Designing a minibinder for a bacterial GIY-YIG nuclease family protein

This site poses a problem of mixed chemistry. Arginines and histidines lie among aromatic and aliphatic side chains, spread over loops and short helices, so a binder must cover greasy surface while finding partners for charged and polar groups.

Target sequence: MDQNMLNIGGRHFYGPYSFDEWAPPAEGGIYAILTGTGLMLNSEELLYLGISRNFADGRIGRFHYAYRSWLANSEPRGNLYIAIYPMPYASELQLALEEEKLVKLINPLCNQLHSPVMRSLFR

Starting 79-residue minibinder: SRRRRQIERIVREAVERSEDPKLRERLRAAGDAALLYLEDPEAGREAFQEAMMLVNALLADMPDVVEDNLEELAEVLAQ

Co-folded model of the target and the binder:
């Protein structure tokens, strides 16, 4: 397990990993899309928060409904990273509640740019 | 129903804006999946997600011509 960690919303996320090169584990949890590589984040570097029932299911990638907004807000363009907070025993309801908590607390730009319904439908 | 008609209109509009035959085909499939979701949300959610991923795969390599139609489609499903 990679030992790099980020503090996001009071939680220790693993990462950041290069979005194009990372090896997703086969487990669920919260993920964060970032444009910066630093171990300290501000709101300008954290683009999006979401949840996944399985990081390895192929739903977090260039086919994601928000990918174009992540790319458009990356600096330089294409400079994308992902960090994860695995919650392997969490129910879908628990994941959704944790996601909503963090999105309300941090309100990342790319969560603001899309309908909350899109986020819900693509969990 | 009203939501069925809304979905059909949104998809027709999106298809009319699209020049790529593959995108047009995938938009129609996403509309069919959205209609399934209306009838049976539990069965239709995965079908809609998969259909939308196929749409998004094409959109990744072309100008954004239908994003507002896709957002509106999602809003109809949430009603």
């Amino acid at each position: 397990m990679d030992q790099n960690m980020l503090n996001i919303g009071g939680r220790h996320f693993y990462g950041p990993y290069s979005f194009d090169e990372w090896a997703p584990p086969a487990e669920g949890g919260i993920y964060a899309i970032l444009t910066g590589t630093g171990l300290m984040l501000n709101s300008e570097e954290l683009l999006y928060l979401g949840i996944s029932r399985n990081f390895a299911d192929g739903r977090i990638g260039r086919f994601h409904y928000a990918y174009r907004s992540w790319l458009a807000n990356s600096e330089p363009r294409g400079n994308l990273y992902i960090a994860i907070y695995p919650m392997p025993y969490a129910s879908e309801l628990q994941l959704a509640l944790e996601e909503e908590k963090l999105v309300k607390l941090i309100n990342p730009l790319c969560n603001q740019l899309h309908s909350p319904v899109m986020r819900s439908l693509f969990r | 129903s009203r939501r069925r008609r809304q979905i059909e209109r949104i998809v027709r509009e999106a298809v009319e804006r699209s020049e790529d035959p593959k995108l047009r085909e995938r938009l129609r499939a996403a509309g069919d999946a959205a209609l399934l979701y209306l009838e049976d949300p539990e069965a239709g959610r995965e079908a809609f997600q998969e259909a939308m991923m196929l749409v998004n795969a094409l959109l990744a390599d072309m100008p954004d011509v239908v994003e507002d139609n896709l957002e509106e489609l999602a809003e109809v499903l949430a009603q």

All structures and outcomes here are computed, and no experiment backs them. Each candidate is compared with the reference, the best design so far, which is initially the starting design. Target residues are always marked as such; all others belong to the binder.

1. Problem: Is E67->M/E71->Y/E75->D predicted to bind better or worse than the reference? Solution: Worse, so the reference stays. In helix 4, E71 hydrogen-bonds to target H114 and the backbone of target S115, E75 hydrogen-bonds to target S115, and E67 grazes target H114. The candidate has no reliable docked structure. Disturbing these polar contacts may be the cause, but no single substitution can be blamed.

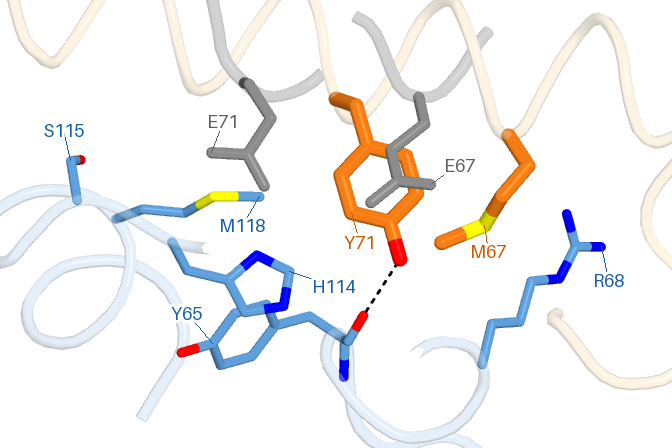
E71->Y and E67->M near target R68, H114 and S115, with old side chains in gray, new ones in orange and target residues in blue. In every panel, a dashed line is a polar contact in that particular model; only those that persist from model to model count as bonds in the text.

2. Problem: Does A57->I at least equal the reference in predicted binding? Solution: No, it falls short. A57, in helix 3, rests against target F63, and with isoleucine the complex cannot be modelled with confidence. A branched hydrophobic side chain may fit this spot poorly, although there are no new contacts to confirm that.

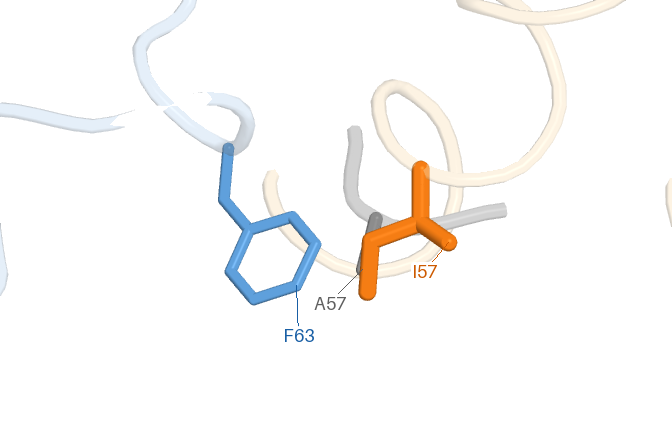
A57->I beside target F63.

3. Problem: Is A57->E deleterious to predicted binding? Solution: No, it is advantageous and becomes the reference. Glutamate keeps alanine's packing on target F63, and Q49 now lies against target F122. These small changes explain little, but a flexible acid plausibly suits a position near the positive charge of target R62.

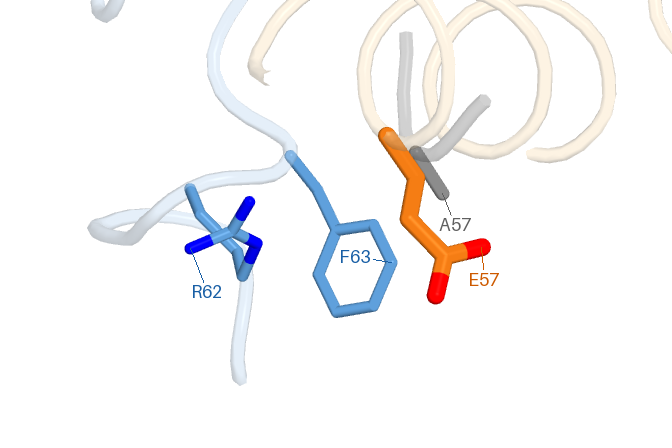
A57->E beside target R62 and F63.

4. Problem: Would N56->F be a better or worse variant to order? Solution: Far better, with a large predicted gain, and it is carried forward. N56, in helix 3, touches target F63, H64 and Y65. Phenylalanine keeps these and also reaches target M118 and F122, probably filling a hydrophobic space that asparagine cannot. The gain comes despite losing the Q49 hydrogen bond to target R59, the D64 salt bridge to target R68 and A74's contact with target M118.

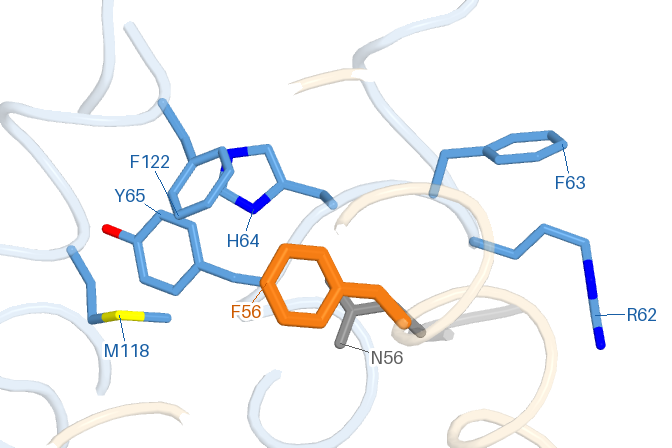
N56->F among target F63, H64, Y65, M118 and F122.

5. Problem: Does E67->S clear the bar set by the reference? Solution: Yes, it matches it in prediction, though a tie leaves the reference in place. E67 forms a salt bridge with target R68, whereas serine makes no consistent contact. E71 gains a hydrogen bond to the backbone of target S115. The salt bridge appears dispensable, or else its loss is offset.

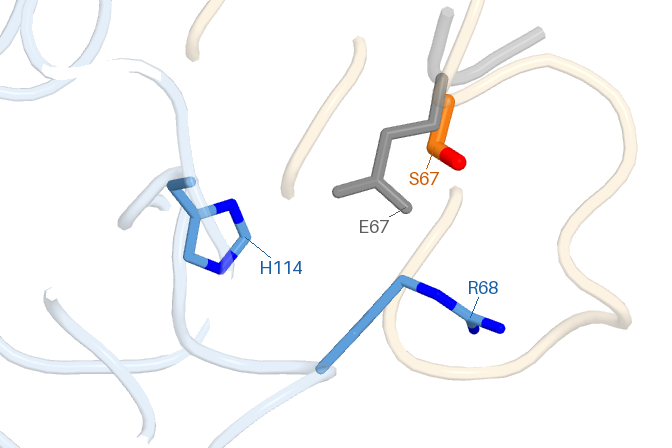
E67->S near target R68 and H114.

6. Problem: Is E57->V/M62->F/E75->G expected to harm binding? Solution: Yes, severely, and it is set aside. Valine packs on target R62 and F63 but lacks E57's salt bridge and backbone hydrogen bond to that arginine. Glycine gives up E75's hydrogen bond to target S115 and most of its contact with target V117. Loop position 62 keeps its backbone bond to target R68. The lost acids are plausible causes, and renewed contacts from Q49 to target R59 and D64 to target R68 do not compensate.

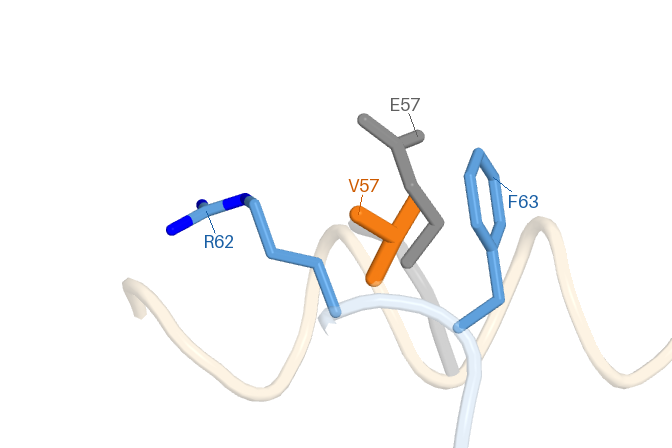
E57->V beside target R62 and F63.

7. Problem: Does G44->N/M52->F/F56->Y raise or lower predicted binding? Solution: It raises it, and all three substitutions enter the reference. Position 44 makes no steady contact before or after. F52 packs on target F122 as methionine does, now ring against ring. Y56 retains target H64, Y65 and M118 but lets go of target F63 and F122. Elsewhere, F48 gains packing on target L121, and Q49 hydrogen-bonds to target R59 and the backbone of target R123. Helix 3 may sit better overall, but the credit cannot be divided.

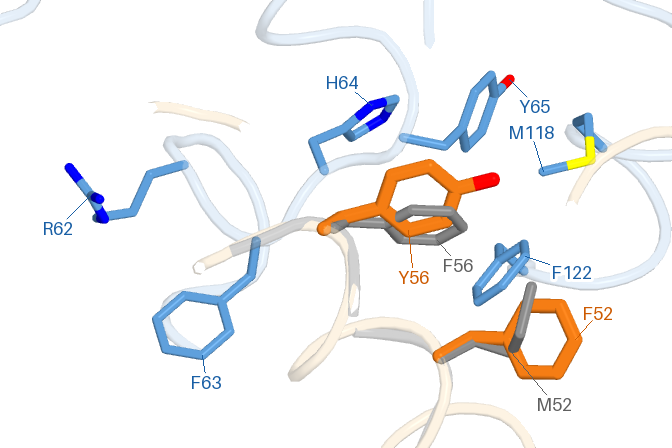
F56->Y and M52->F near target H64, Y65, M118 and F122.

8. Problem: Is Q49->D predicted to be at least as good as the reference? Solution: No, it falls short. From helix 3, Q49 hydrogen-bonds to target R59 and the backbone of target L121 and R123, and lies on target F122. Aspartate contacts only target R59, forming a salt bridge. R45 also loses its bond to target S120, Y56 its packing on target M118, and E71 its packing on target H114. A longer amide that both donates and accepts hydrogen bonds seems worth more here than an ion pair.

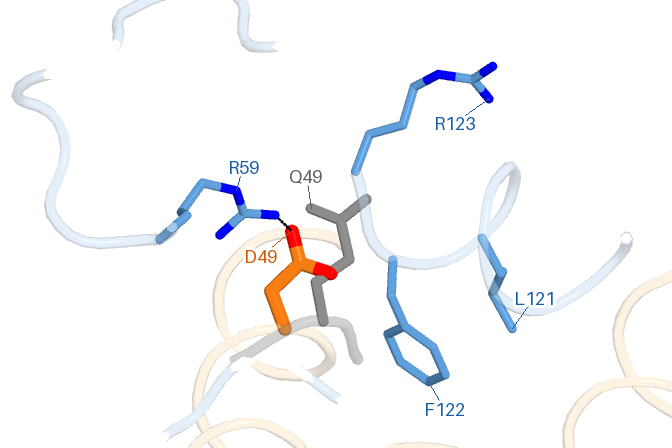
Q49->D near target R59, L121, F122 and R123.

9. Problem: Is R45->F/E57->Y/E75->D deleterious in the model? Solution: Yes, and the reference stands. R45, in helix 3, hydrogen-bonds to the backbone of target S120 and L121, while phenylalanine only brushes target L121. Y57 packs on target R62 and F63 without the salt bridge or backbone bond. D75 still bonds to target S115 but no longer reaches target V117. Y37 loses target L121, and Q49 loses target R123. The rings apparently cannot replace the polar contacts, though the effects are not separable.

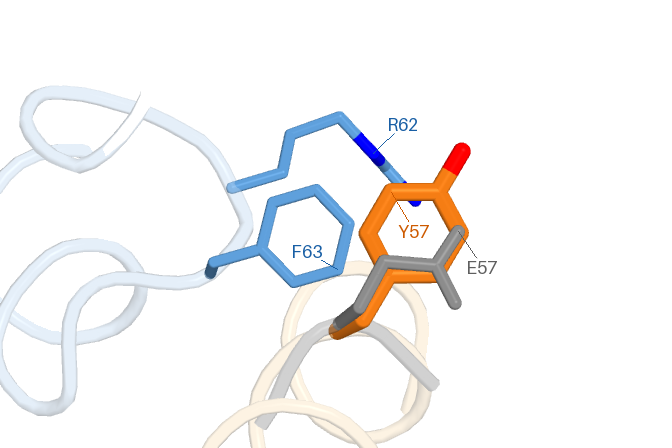
E57->Y beside target R62 and F63.

10. Problem: Should R45->E/Y56->G/A78->Q be expected to bind better or worse? Solution: Far worse, and no dependable complex emerges. Glutamate cannot donate R45's hydrogen bonds, glycine removes the ring lying on target H64, Y65 and M118, and glutamine puts a polar group where A78 meets target V117. Any of these could contribute, and the candidate is dropped.

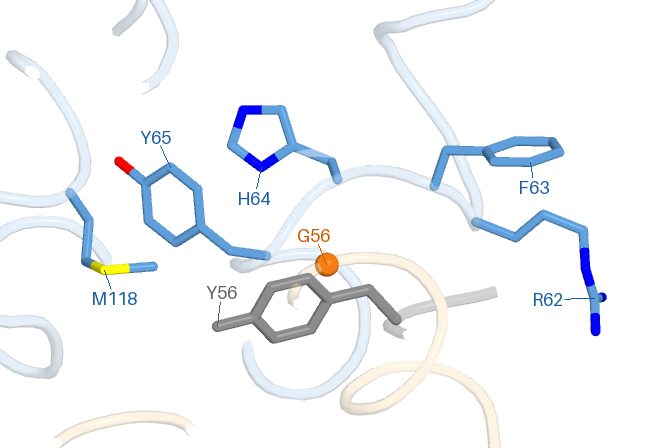
Y56->G, overlaid on the earlier design's pose, near target H64, Y65 and M118.

11. Problem: Does L59->K measure up to the reference? Solution: No, its predicted binding falls far short. L59, late in helix 3, hydrogen-bonds through its backbone to target R68. Lysine loses that bond and lies against the arginine, bringing like charges together. Farther away, F48 leaves target L121, and R45 trades its bonds to target S120 and L121 for a salt bridge with target E92, close to the positive target R53. F52 gains target M118. Repulsion, or the loss of leucine's support within the binder, may shift the interface.

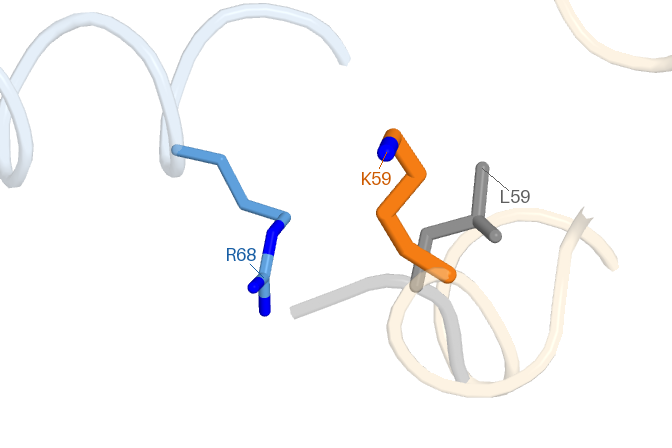
L59->K beside target R68.

12. Problem: Does M53->F damage predicted binding? Solution: Yes, greatly. M53, in helix 3, packs on target R59 and F63, and phenylalanine adds target F122. However, Y56 loses target H64, and E57 loses its packing and salt bridge with target R62. A rigid ring probably disturbs neighbours that flexible methionine accommodates, so M53 stays.

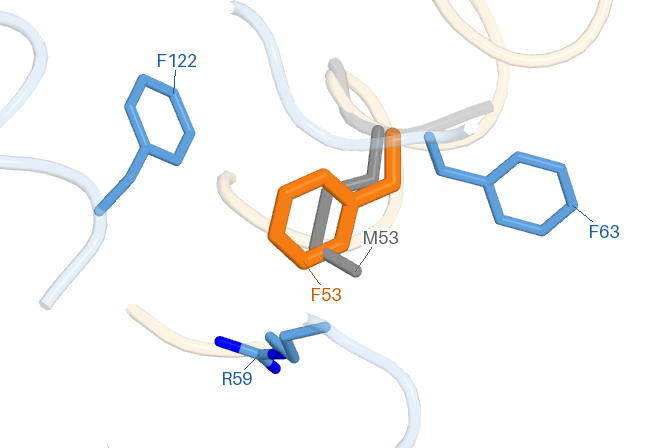
M53->F among target R59, F63 and F122.

13. Problem: Is A78->M a better or worse choice to order? Solution: Neither; predicted binding is about the same, and alanine stays. Near the end of helix 4, methionine extends alanine's contact with target V117 to target L121, while Y56 loses target H64. There seems to be room for a larger side chain, but no net reward.

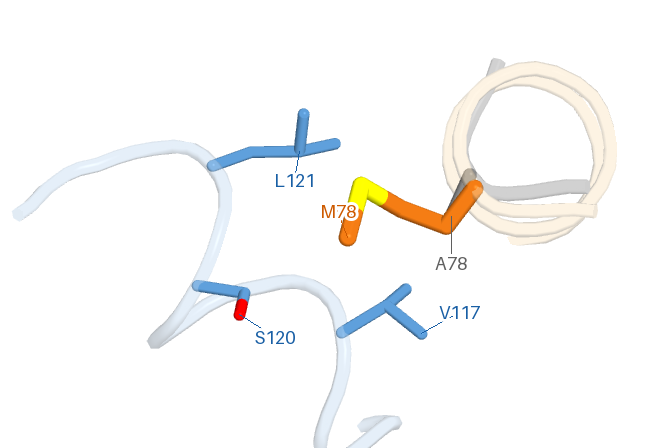
A78->M near target V117, S120 and L121.

14. Problem: Does R45->N/M62->Q/E75->Q reach the reference's predicted level? Solution: No, it falls short. Q62 and Q75 preserve the old contacts with target R68, S115 and V117, but N45 loses arginine's bonds to target S120 and L121. Q49's bonds to target R59 and R123 also go, as does Y56's packing on target M118. New contacts from E67 to target H114 and L77 to target L121 do not make up the difference. The shorter side chain at 45 is the likeliest cause, though it is not tested alone.

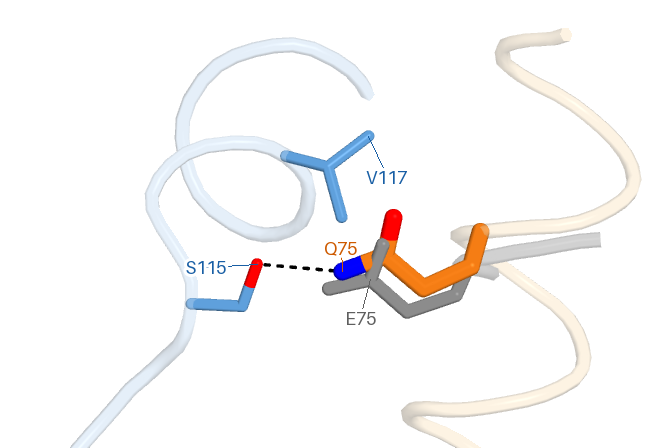
E75->Q beside target S115 and V117.

15. Problem: Is D64->E deleterious to modelled binding? Solution: No, it is neutral, and the reference is unchanged. D64, in the loop after helix 3, only skims target R68. E64 bonds to it through the backbone, and E67 gains packing on it. These additions seem to count for little.

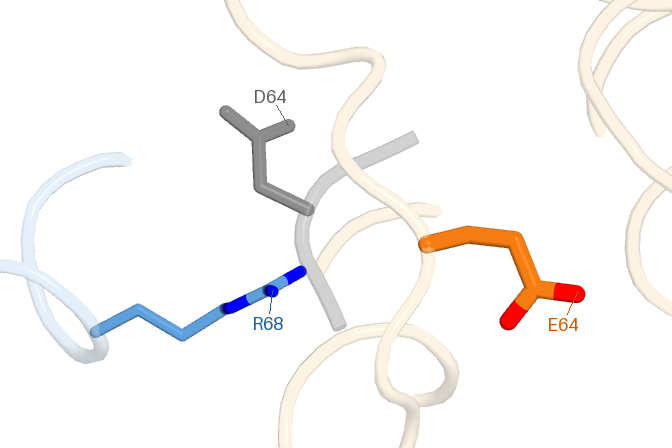
D64->E beside target R68.

16. Problem: Does P63->E bind better or worse in prediction? Solution: Neither, so proline stays. Both side chains make only glancing contact with target R68 from the loop. An acid placed near an arginine need not form a useful salt bridge.

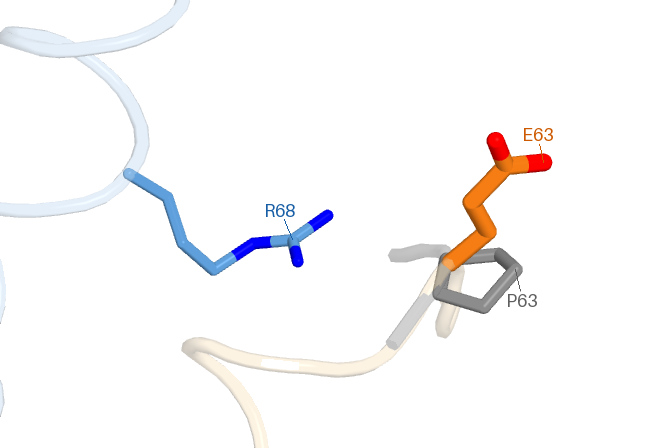
P63->E beside target R68.

17. Problem: Does F52->M/Y56->N/D61->E hold up against the reference? Solution: No, it is predicted to be far worse, with no trustworthy binding geometry. It removes the rings that meet target F122, H64, Y65 and M118, and lengthens the acid paired with target R62. Losing the ring at 56 fits the result of candidate 4. Yet M52 and N56 dock in the starting design, so D61->E or the changed surroundings may also matter.

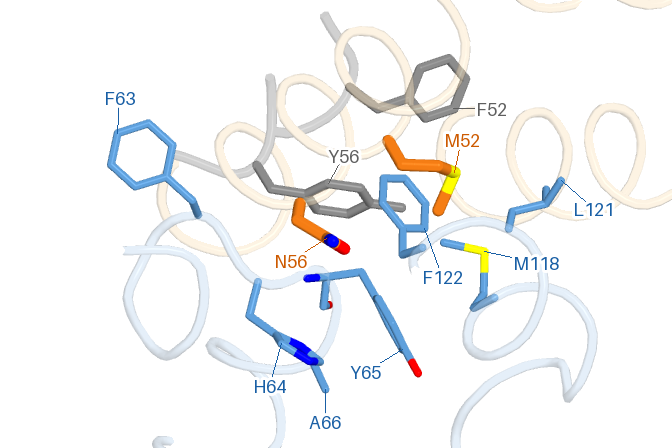
Y56->N and F52->M, overlaid on the earlier design's pose, near target H64, Y65, M118 and F122.

18. Problem: Is Y37->V/M53->F/L54->Y detrimental to predicted binding? Solution: Yes, strongly, and it is not kept. The binder docks differently. Y54, replacing a leucine that only grazes target F63, bonds to that residue's backbone and packs on target H64, Y65, M118 and F122, much of the surface Y56 otherwise covers. F53 loses methionine's contacts. In helix 2, Y37's packing on target L121 dwindles to V37's faint contact with target V117 and L121. M53->F is damaging alone, but the other substitutions may share the blame.

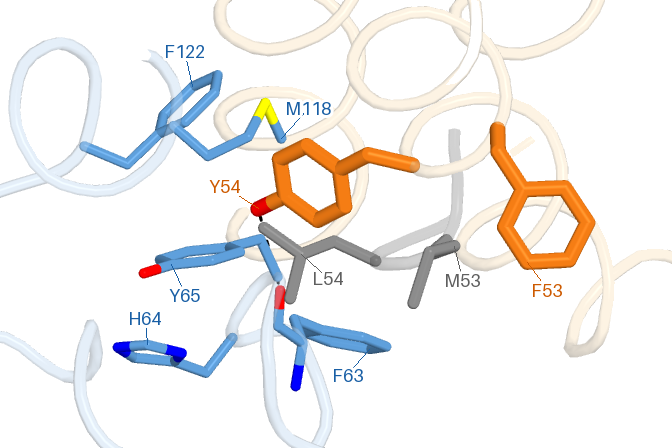
L54->Y and M53->F, with the old binder overlaid on the new pose, near target F63, H64, Y65, M118 and F122.

19. Problem: Would D64->I be expected to bind better or worse? Solution: Neither, and the reference stays. Where aspartate skims target R68, isoleucine bonds to it through the backbone, as glutamate does in candidate 15. Side-chain chemistry seems to matter little at this position.

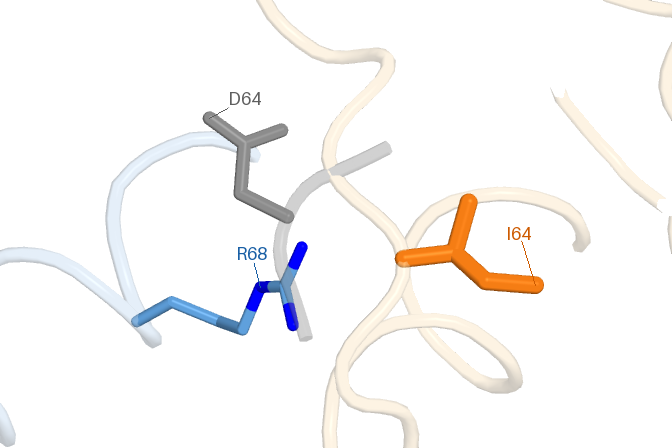
D64->I beside target R68.

The best design overall is candidate 7, which differs from the start by G44->N/M52->F/N56->Y/A57->E. Its interface is modelled with confidence, and its predicted binding is far better than the start's.

Final sequence: SRRRRQIERIVREAVERSEDPKLRERLRAAGDAALLYLEDPEANREAFQEAFMLVYELLADMPDVVEDNLEELAEVLAQ

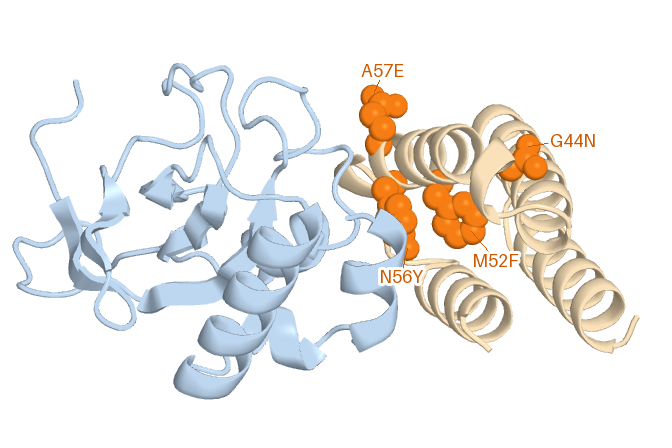
The whole final complex, with the target in pale blue, the binder in pale orange and side chains that differ from the start as orange spheres.

The predictions favor an interface carried by helix 3. Its clearest need is an aromatic ring at 56, against target H64, Y65 and M118. Around it, they favor flexible methionine at 53 on target R59 and F63, glutamate at 57 by target R62, glutamine at 49 bonding to target R59 and the nearby backbone, and leucine at 59. The best design also has F52 on target F122, R45 bonding to the backbone of target S120 and L121, D61 paired with target R62, and E71 and E75 at target H114 and S115. Evidence for these comes only from combined substitutions.

Positions 63, 64, 67 and 78 tolerate the substitutions tried alone, without predicted gain. The predictions argue against a small side chain at 56, phenylalanine at 53, isoleucine at 57, aspartate at 49 and lysine at 59. They favor an added contact only when the surrounding packing and hydrogen bonds largely survive it.